# Designing a nanobody against an IstB-like ATP-binding domain

The target, an IstB-like ATP-binding domain-containing protein from Lacticaseibacillus (possibly one domain of it): MDKTIETLALTPLDQWANENKENDIIRKYIRQEKRKPLRYSLYADQTVRDDTFDNFERDTLARQNVYQRALVFLKRIVDGEKFNGVLGGSAGTGKTHLAMSILNALQQRVSMDNYPVYSAMFISAPLLMDWELQKARGDKEFIAKANDKERQIKDADVIVFDDFGSETSMRQQVIEASDFIQKTWFRIADSRVNKVNLFTTNNSLKELRHIYNEKLISRFMTRDTENFIAFSGIDDKRLR

The starting nanobody: EVQLVESGGGLVQAGGSLRLSCVASGINFNIDSMAWYRQPPGNERDWVATIDILGINYADSVKGRFTVSRDNAKNTLYLQMNSLEPEDTATYYCWDARYDIWGQGTLVTVSS

In silico complex, binder last:
């Protein structure tokens, strides 16, 4: 239960930032370094990068509510809270849009009066698992790429893992995740204790427990209402 | 675990004022992530105002007449309603975005 003893120490950058909070030159350098991880994001759909709170349509009560609940996730992150959050519901309801909006808002807030600045990454879960599988098959390109990605994932303050739970169905695999995929996610989860992880998923929590074992899901997700944004009662307004 | 209780509703003449209160109880409140909604008789619930990390925002129909404020020490969100009109007649609800919970509502009736 006390995970602070087994949690990785603050990164050298975070340690240096803490030691030099009042130095404007160092603060500017820290802000620049904290902006870099978003460039290492792994997108299945590049247009997601342009998603913001400003361009999210709020034409129904349901869409207004999930918009406001996503702003709560942003507020909790800015206040320094470490948590795992879930944006769950049917495709085309705006989950990925709001998840990316949080990351873009964190990066745009670098000029505000809050400190420390938070690094952010957007990671397609299926694409990451594809890279890990190709690494495991010995593909030299993906050995380096996957190892670099895991290192970047370890250090980022906030990550959106997009489309979590779909990596097995996209590849015509059995609905249950392979031992390899589950071990890979356990390694990622262990490296990100005391970090912020946000998940978008089309799967219910029950379906995710069928796809992945209960221990993994309990590691990443809680049942608390404050950590789960349900995208229910929302019509798919996009042509998909 | 978290509860919201609205109060301050009642009957008021057009042009009058009321102040609504929403008292939040429980732990881990984020009074900066709440909203006021209203439901006119026989109609759907409408957004009135929000307080969130982006600031305080109002629906066009109430802008300049309604003011949101808060008292963090009392865990209370306020809605000051001035220059009330008959179309402001509704049950007013506060909503907490963190826990996705609603209060029971307080009725405001504005007579002509």

The site is mostly helical, covering target residues between L61 and E81 along with R109, T225 and E226. Numbering is sequential along each chain, not by an antibody scheme. All structures and binding outcomes here are a model's predictions, not measurements.

Each mutant is made from and compared with the incumbent, the best design so far.

## W95->F

Binder W95, in CDR3, packs against target N65, Q68 and R69. Can a smaller aromatic ring take its place?

Prediction: The mutant is less likely to bind, by the model, and is set aside. The nanobody docks differently, with F95 against target R31 and V110. Tryptophan's broader ring probably helps anchor the original pose.

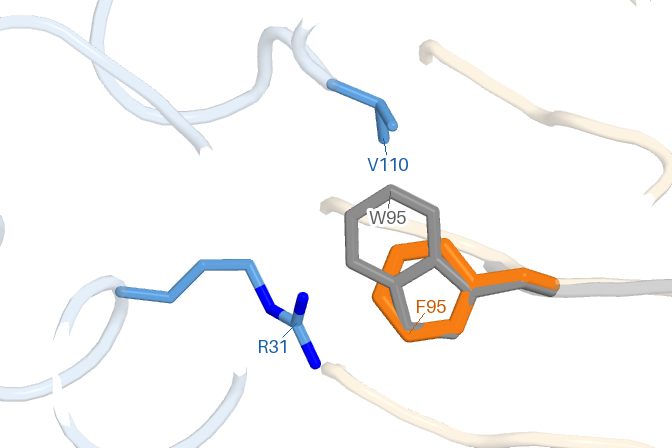
W95->F near target R31 and V110, with the old binder overlaid on the mutant's pose; in close-ups, old side chains are gray, new ones orange and target residues blue. Throughout, dashed lines are the polar contacts of just the one model drawn; some don't hold up in repeat predictions, and the text doesn't count them.

## T50->S

Binder T50, in CDR2, rests against target Q68. What does removing its methyl group do?

Prediction: The substitution is predicted to be advantageous, and this mutant becomes the incumbent. S50 only grazes Q68, which gains a hydrogen bond to the backbone of binder M34 and loses one to binder D52. The smaller side chain may give Q68 room to settle.

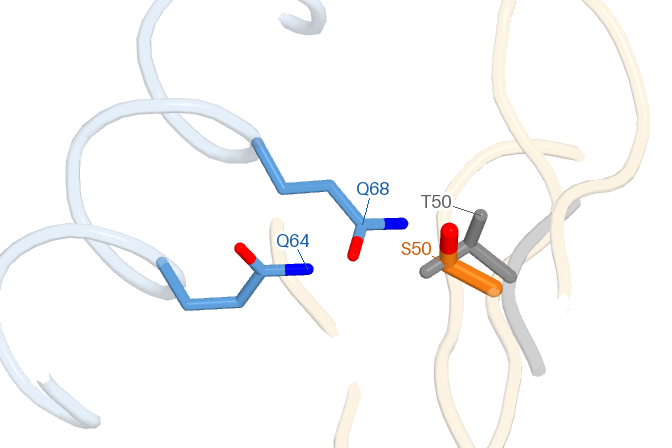
T50->S with target Q64 and Q68.

## D100->L

Binder D100, in CDR3, lies against target R69 and forms a salt bridge with it. How does a hydrophobic replacement fare?

Prediction: The model finds leucine tolerated, with no gain, so the incumbent stays. L100 still meets R69, but the salt bridge goes, as do binder A97's packing and binder R98's backbone hydrogen bond with that arginine. The charge pair appears dispensable.

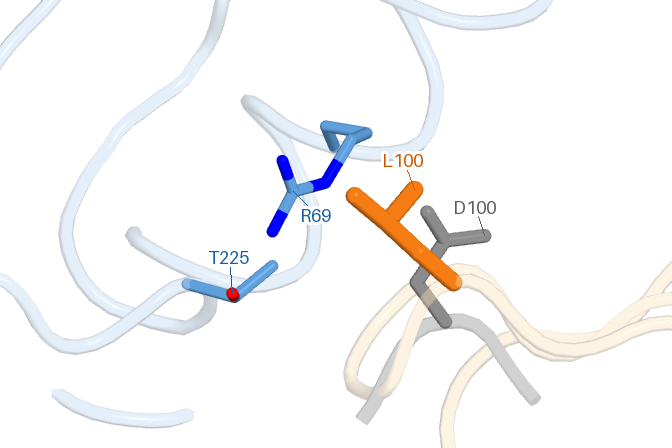
D100->L with target R69 and T225.

## D100->S

What if the same aspartate, paired with target R69, becomes a small, neutral polar residue?

Prediction: This mutant is more likely to bind, by the model, and takes over as incumbent. S100 keeps touching R69 without a salt bridge, while binder D32 gains one with target K75. Serine may avoid the cost of partly burying a charge while sparing the neighboring contacts that leucine disturbs.

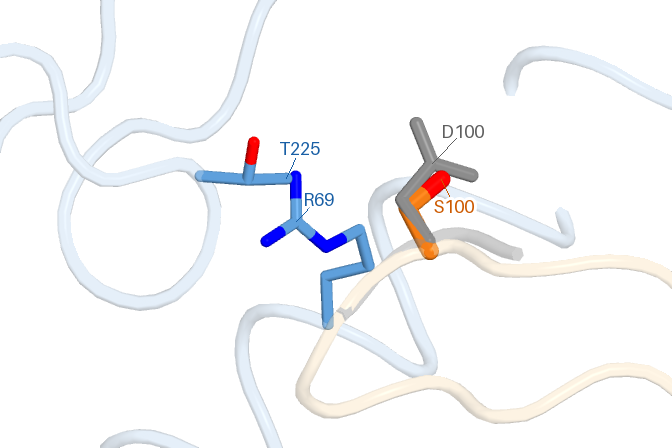
D100->S with target R69 and T225.

## L54->V

Binder L54, in CDR2, makes a hydrophobic contact with target L71. Does shortening it matter?

Prediction: The modelled chance of binding is about the same, and the incumbent stands. V54 still reaches L71, which may be all this position needs. Binder D52 regains its hydrogen bond to target Q68, while binder I53 loses touch with target V78.

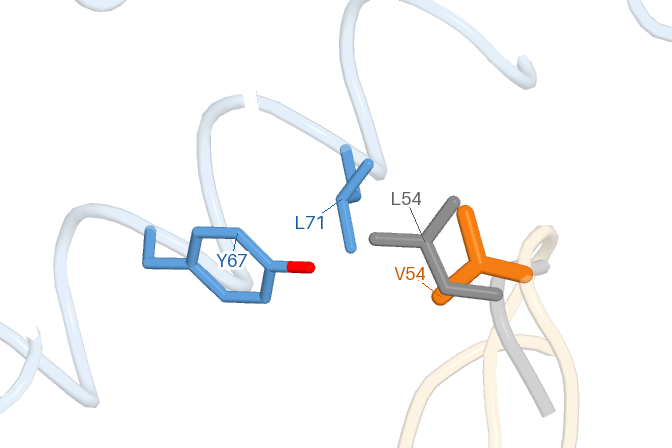
L54->V with target Y67 and L71.

## S33->L

Binder S33, in CDR1, just brushes target V72. What happens with a larger hydrophobic side chain?

Prediction: Leucine is predicted to be severely damaging and is dropped. The pose shifts, leaving L33 only glancing contacts with target N65, Q68, R69 and V72. Binder D32 loses its salt bridge to target K75, and binder A97 its packing against Q68. The space probably cannot hold leucine.

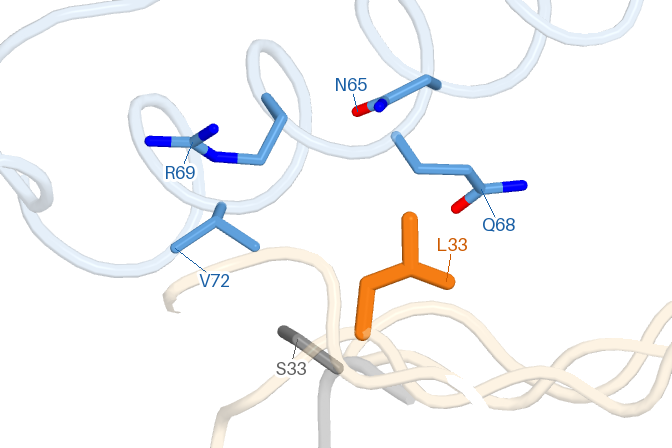
S33->L with target N65, Q68, R69 and V72.

## S33->R

How does long, flexible, charged arginine do in place of that serine beside target V72?

Prediction: By the model, this mutant is far less likely to bind, so S33 stays. No reliable docking arrangement emerges, leaving no contacts to interpret. Taken with leucine, the result suggests a limit on size.

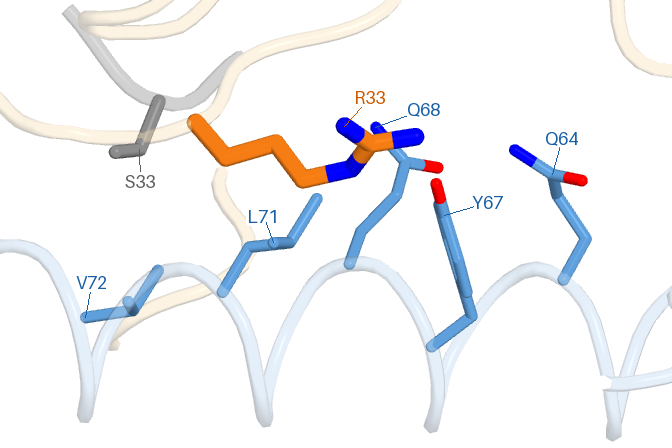
S33->R overlaid on the incumbent's pose, with target Q64, Y67, Q68, L71 and V72.

## I53->D

Binder I53, in CDR2, nestles against target L71, L74, K75 and V78. What does a negative charge do among these residues?

Prediction: The substitution is predicted to be highly damaging and is not kept. D53 retains only the K75 contact, though binder R45 newly meets target L61. The likely cause is that aspartate cannot cover the hydrophobic patch and is costly to strip of water.

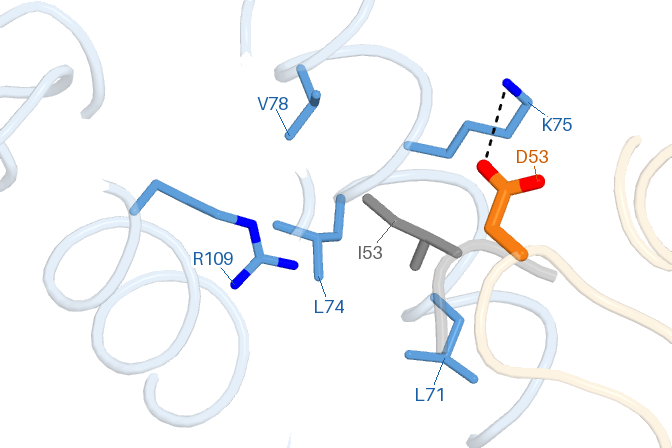
I53->D with target L71, L74, K75, V78 and R109.

## S50->Y

Binder S50 lightly touches target Q68. How does a large aromatic ring fare here?

Prediction: Binding becomes much less likely, by the model, and the incumbent keeps its serine. Y50 packs against target Q64 and Q68, and binder D52 hydrogen-bonds to Q68 again, but binder W47 loses its contact with Q64. Serine, threonine and tyrosine do progressively worse, which points to crowding.

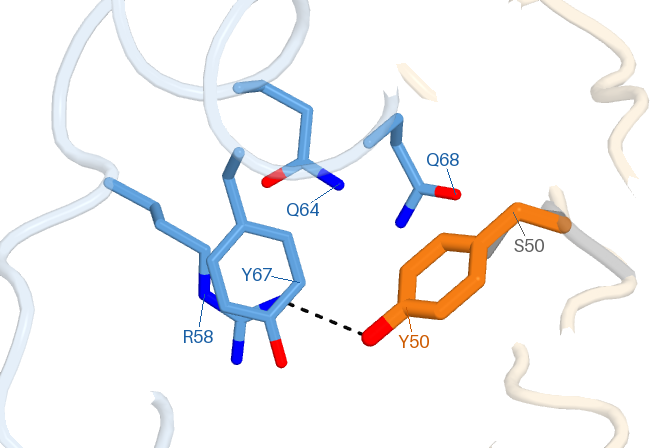
S50->Y with target R58, Q64, Y67 and Q68.

## Y99->R

Binder Y99, in CDR3, leans on target E226. What comes of placing a positive charge there?

Prediction: Arginine is predicted to be tolerated but no better, so Y99 remains. R99 forms a salt bridge with E226, while the one between binder D32 and target K75 disappears. Binder R98 already pairs with E226, so another cation may add little.

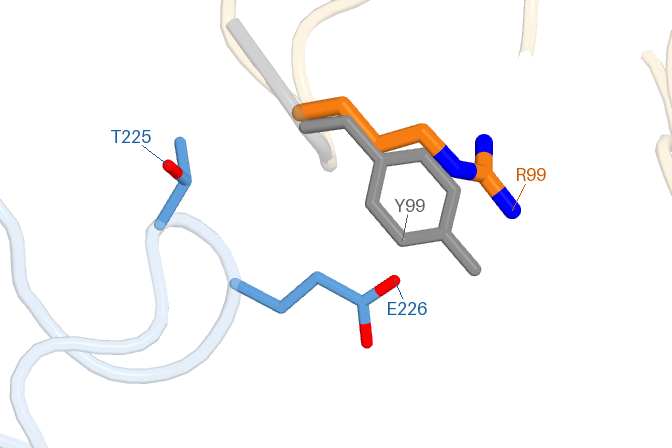
Y99->R with target T225 and E226.

## N28->T

Binder N28, in CDR1, has no persistent contact with the target. Does threonine change anything?

Prediction: The model sees essentially no difference, and the incumbent is retained. T28 makes no lasting contact either, consistent with a position outside the interface.

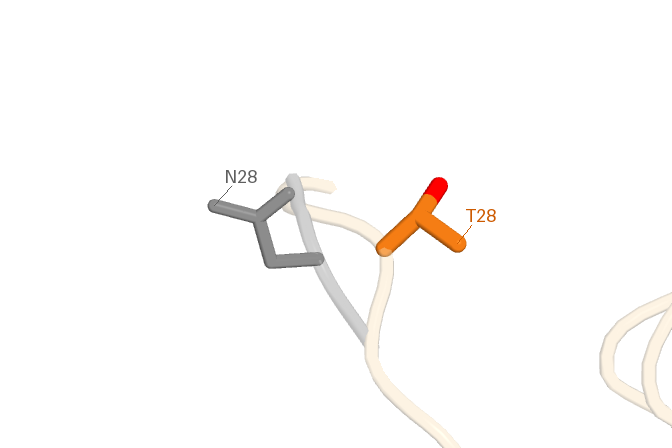
N28->T, with no target residue near enough to draw.

## D52->G

Binder D52, in CDR2, sits against target L71. What follows from removing its side chain?

Prediction: Glycine is predicted to be damaging and is discarded. G52 has no stable contact with the target, although binder S50 gains a hydrogen bond to target Q68 and binder L54 reaches target F53 and L74. Glycine may loosen the loop as well as giving up the L71 contact.

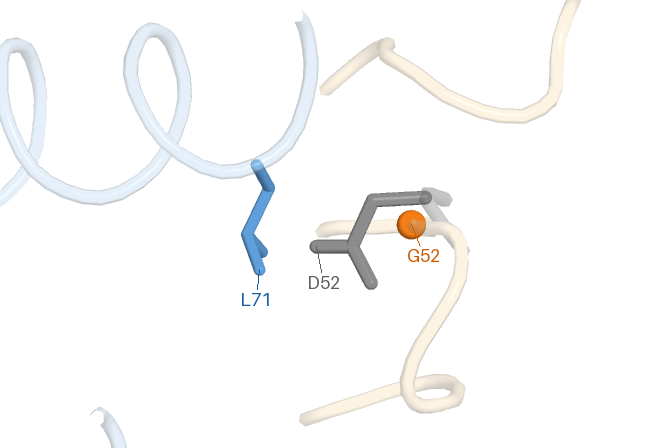
D52->G with target L71.

## A35->S

Binder A35, in CDR1, skims target Q68. What does an added hydroxyl do?

Prediction: The mutant is about as likely to bind, by the model, and does not replace the incumbent. S35 also only skims Q68, so either small residue seems to fit. Binder D52 recovers its hydrogen bond to Q68, and binder D32 loses its salt bridge to target K75.

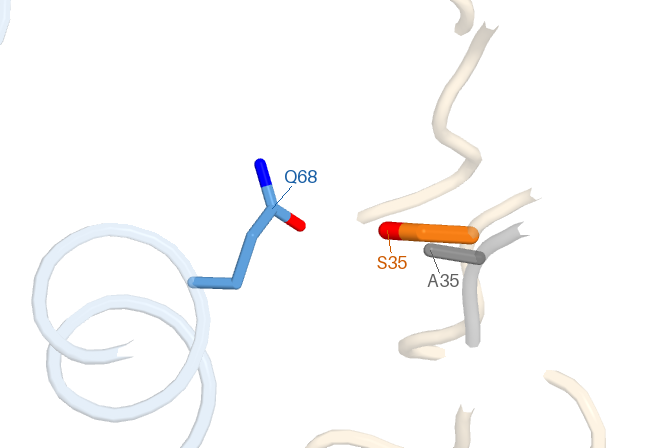
A35->S with target Q68.

## L54->I

Does an isomer of leucine alter how binder L54 meets target L71?

Prediction: The swap is predicted to be tolerated, without advantage, and L54 stays. I54 keeps the L71 contact. Together with valine, this suggests that the exact aliphatic shape matters little.

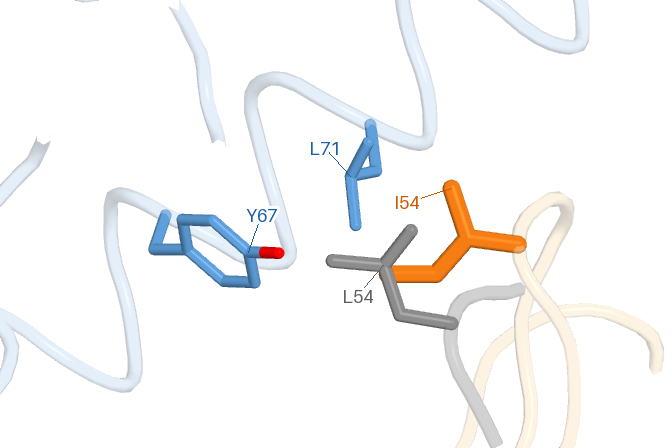
L54->I with target Y67 and L71.

## The resulting design

The best design carries T50->S/D100->S. By the model, it is far more likely to bind than the starting nanobody, and its interface is predicted with confidence.

Its sequence: EVQLVESGGGLVQAGGSLRLSCVASGINFNIDSMAWYRQPPGNERDWVASIDILGINYADSVKGRFTVSRDNAKNTLYLQMNSLEPEDTATYYCWDARYSIWGQGTLVTVSS

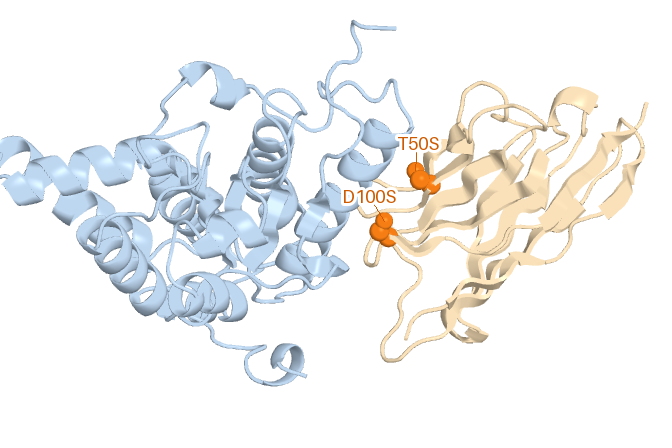
The final complex, with the target pale blue, the binder pale orange and the substituted side chains as orange spheres.

## What this target wants

The predictions favor tryptophan at binder position 95, against target N65, Q68 and R69, and a hydrophobic residue at 53, covering target L71, L74 and V78. Binder D52 is preferred to glycine beside target L71, while leucine, valine and isoleucine all serve at 54.

Binder Y37 (against target L61, N65 and Q68), W47 (against Q64), A97 (against Q68 and R69) and R98 (paired with E81 and E226) also carry the modelled interface, though none is tested by substitution.

Serine is the favored residue among those tried at binder positions 33, 50 and 100, while 28, 35 and 99 show some latitude. The predictions argue against bulk at 33 or 50, a negative charge at 53, glycine at 52 and phenylalanine at 95. Salt bridges alone are a poor guide: gaining one at 99 brings no net predicted benefit, and the best design does without one at 100.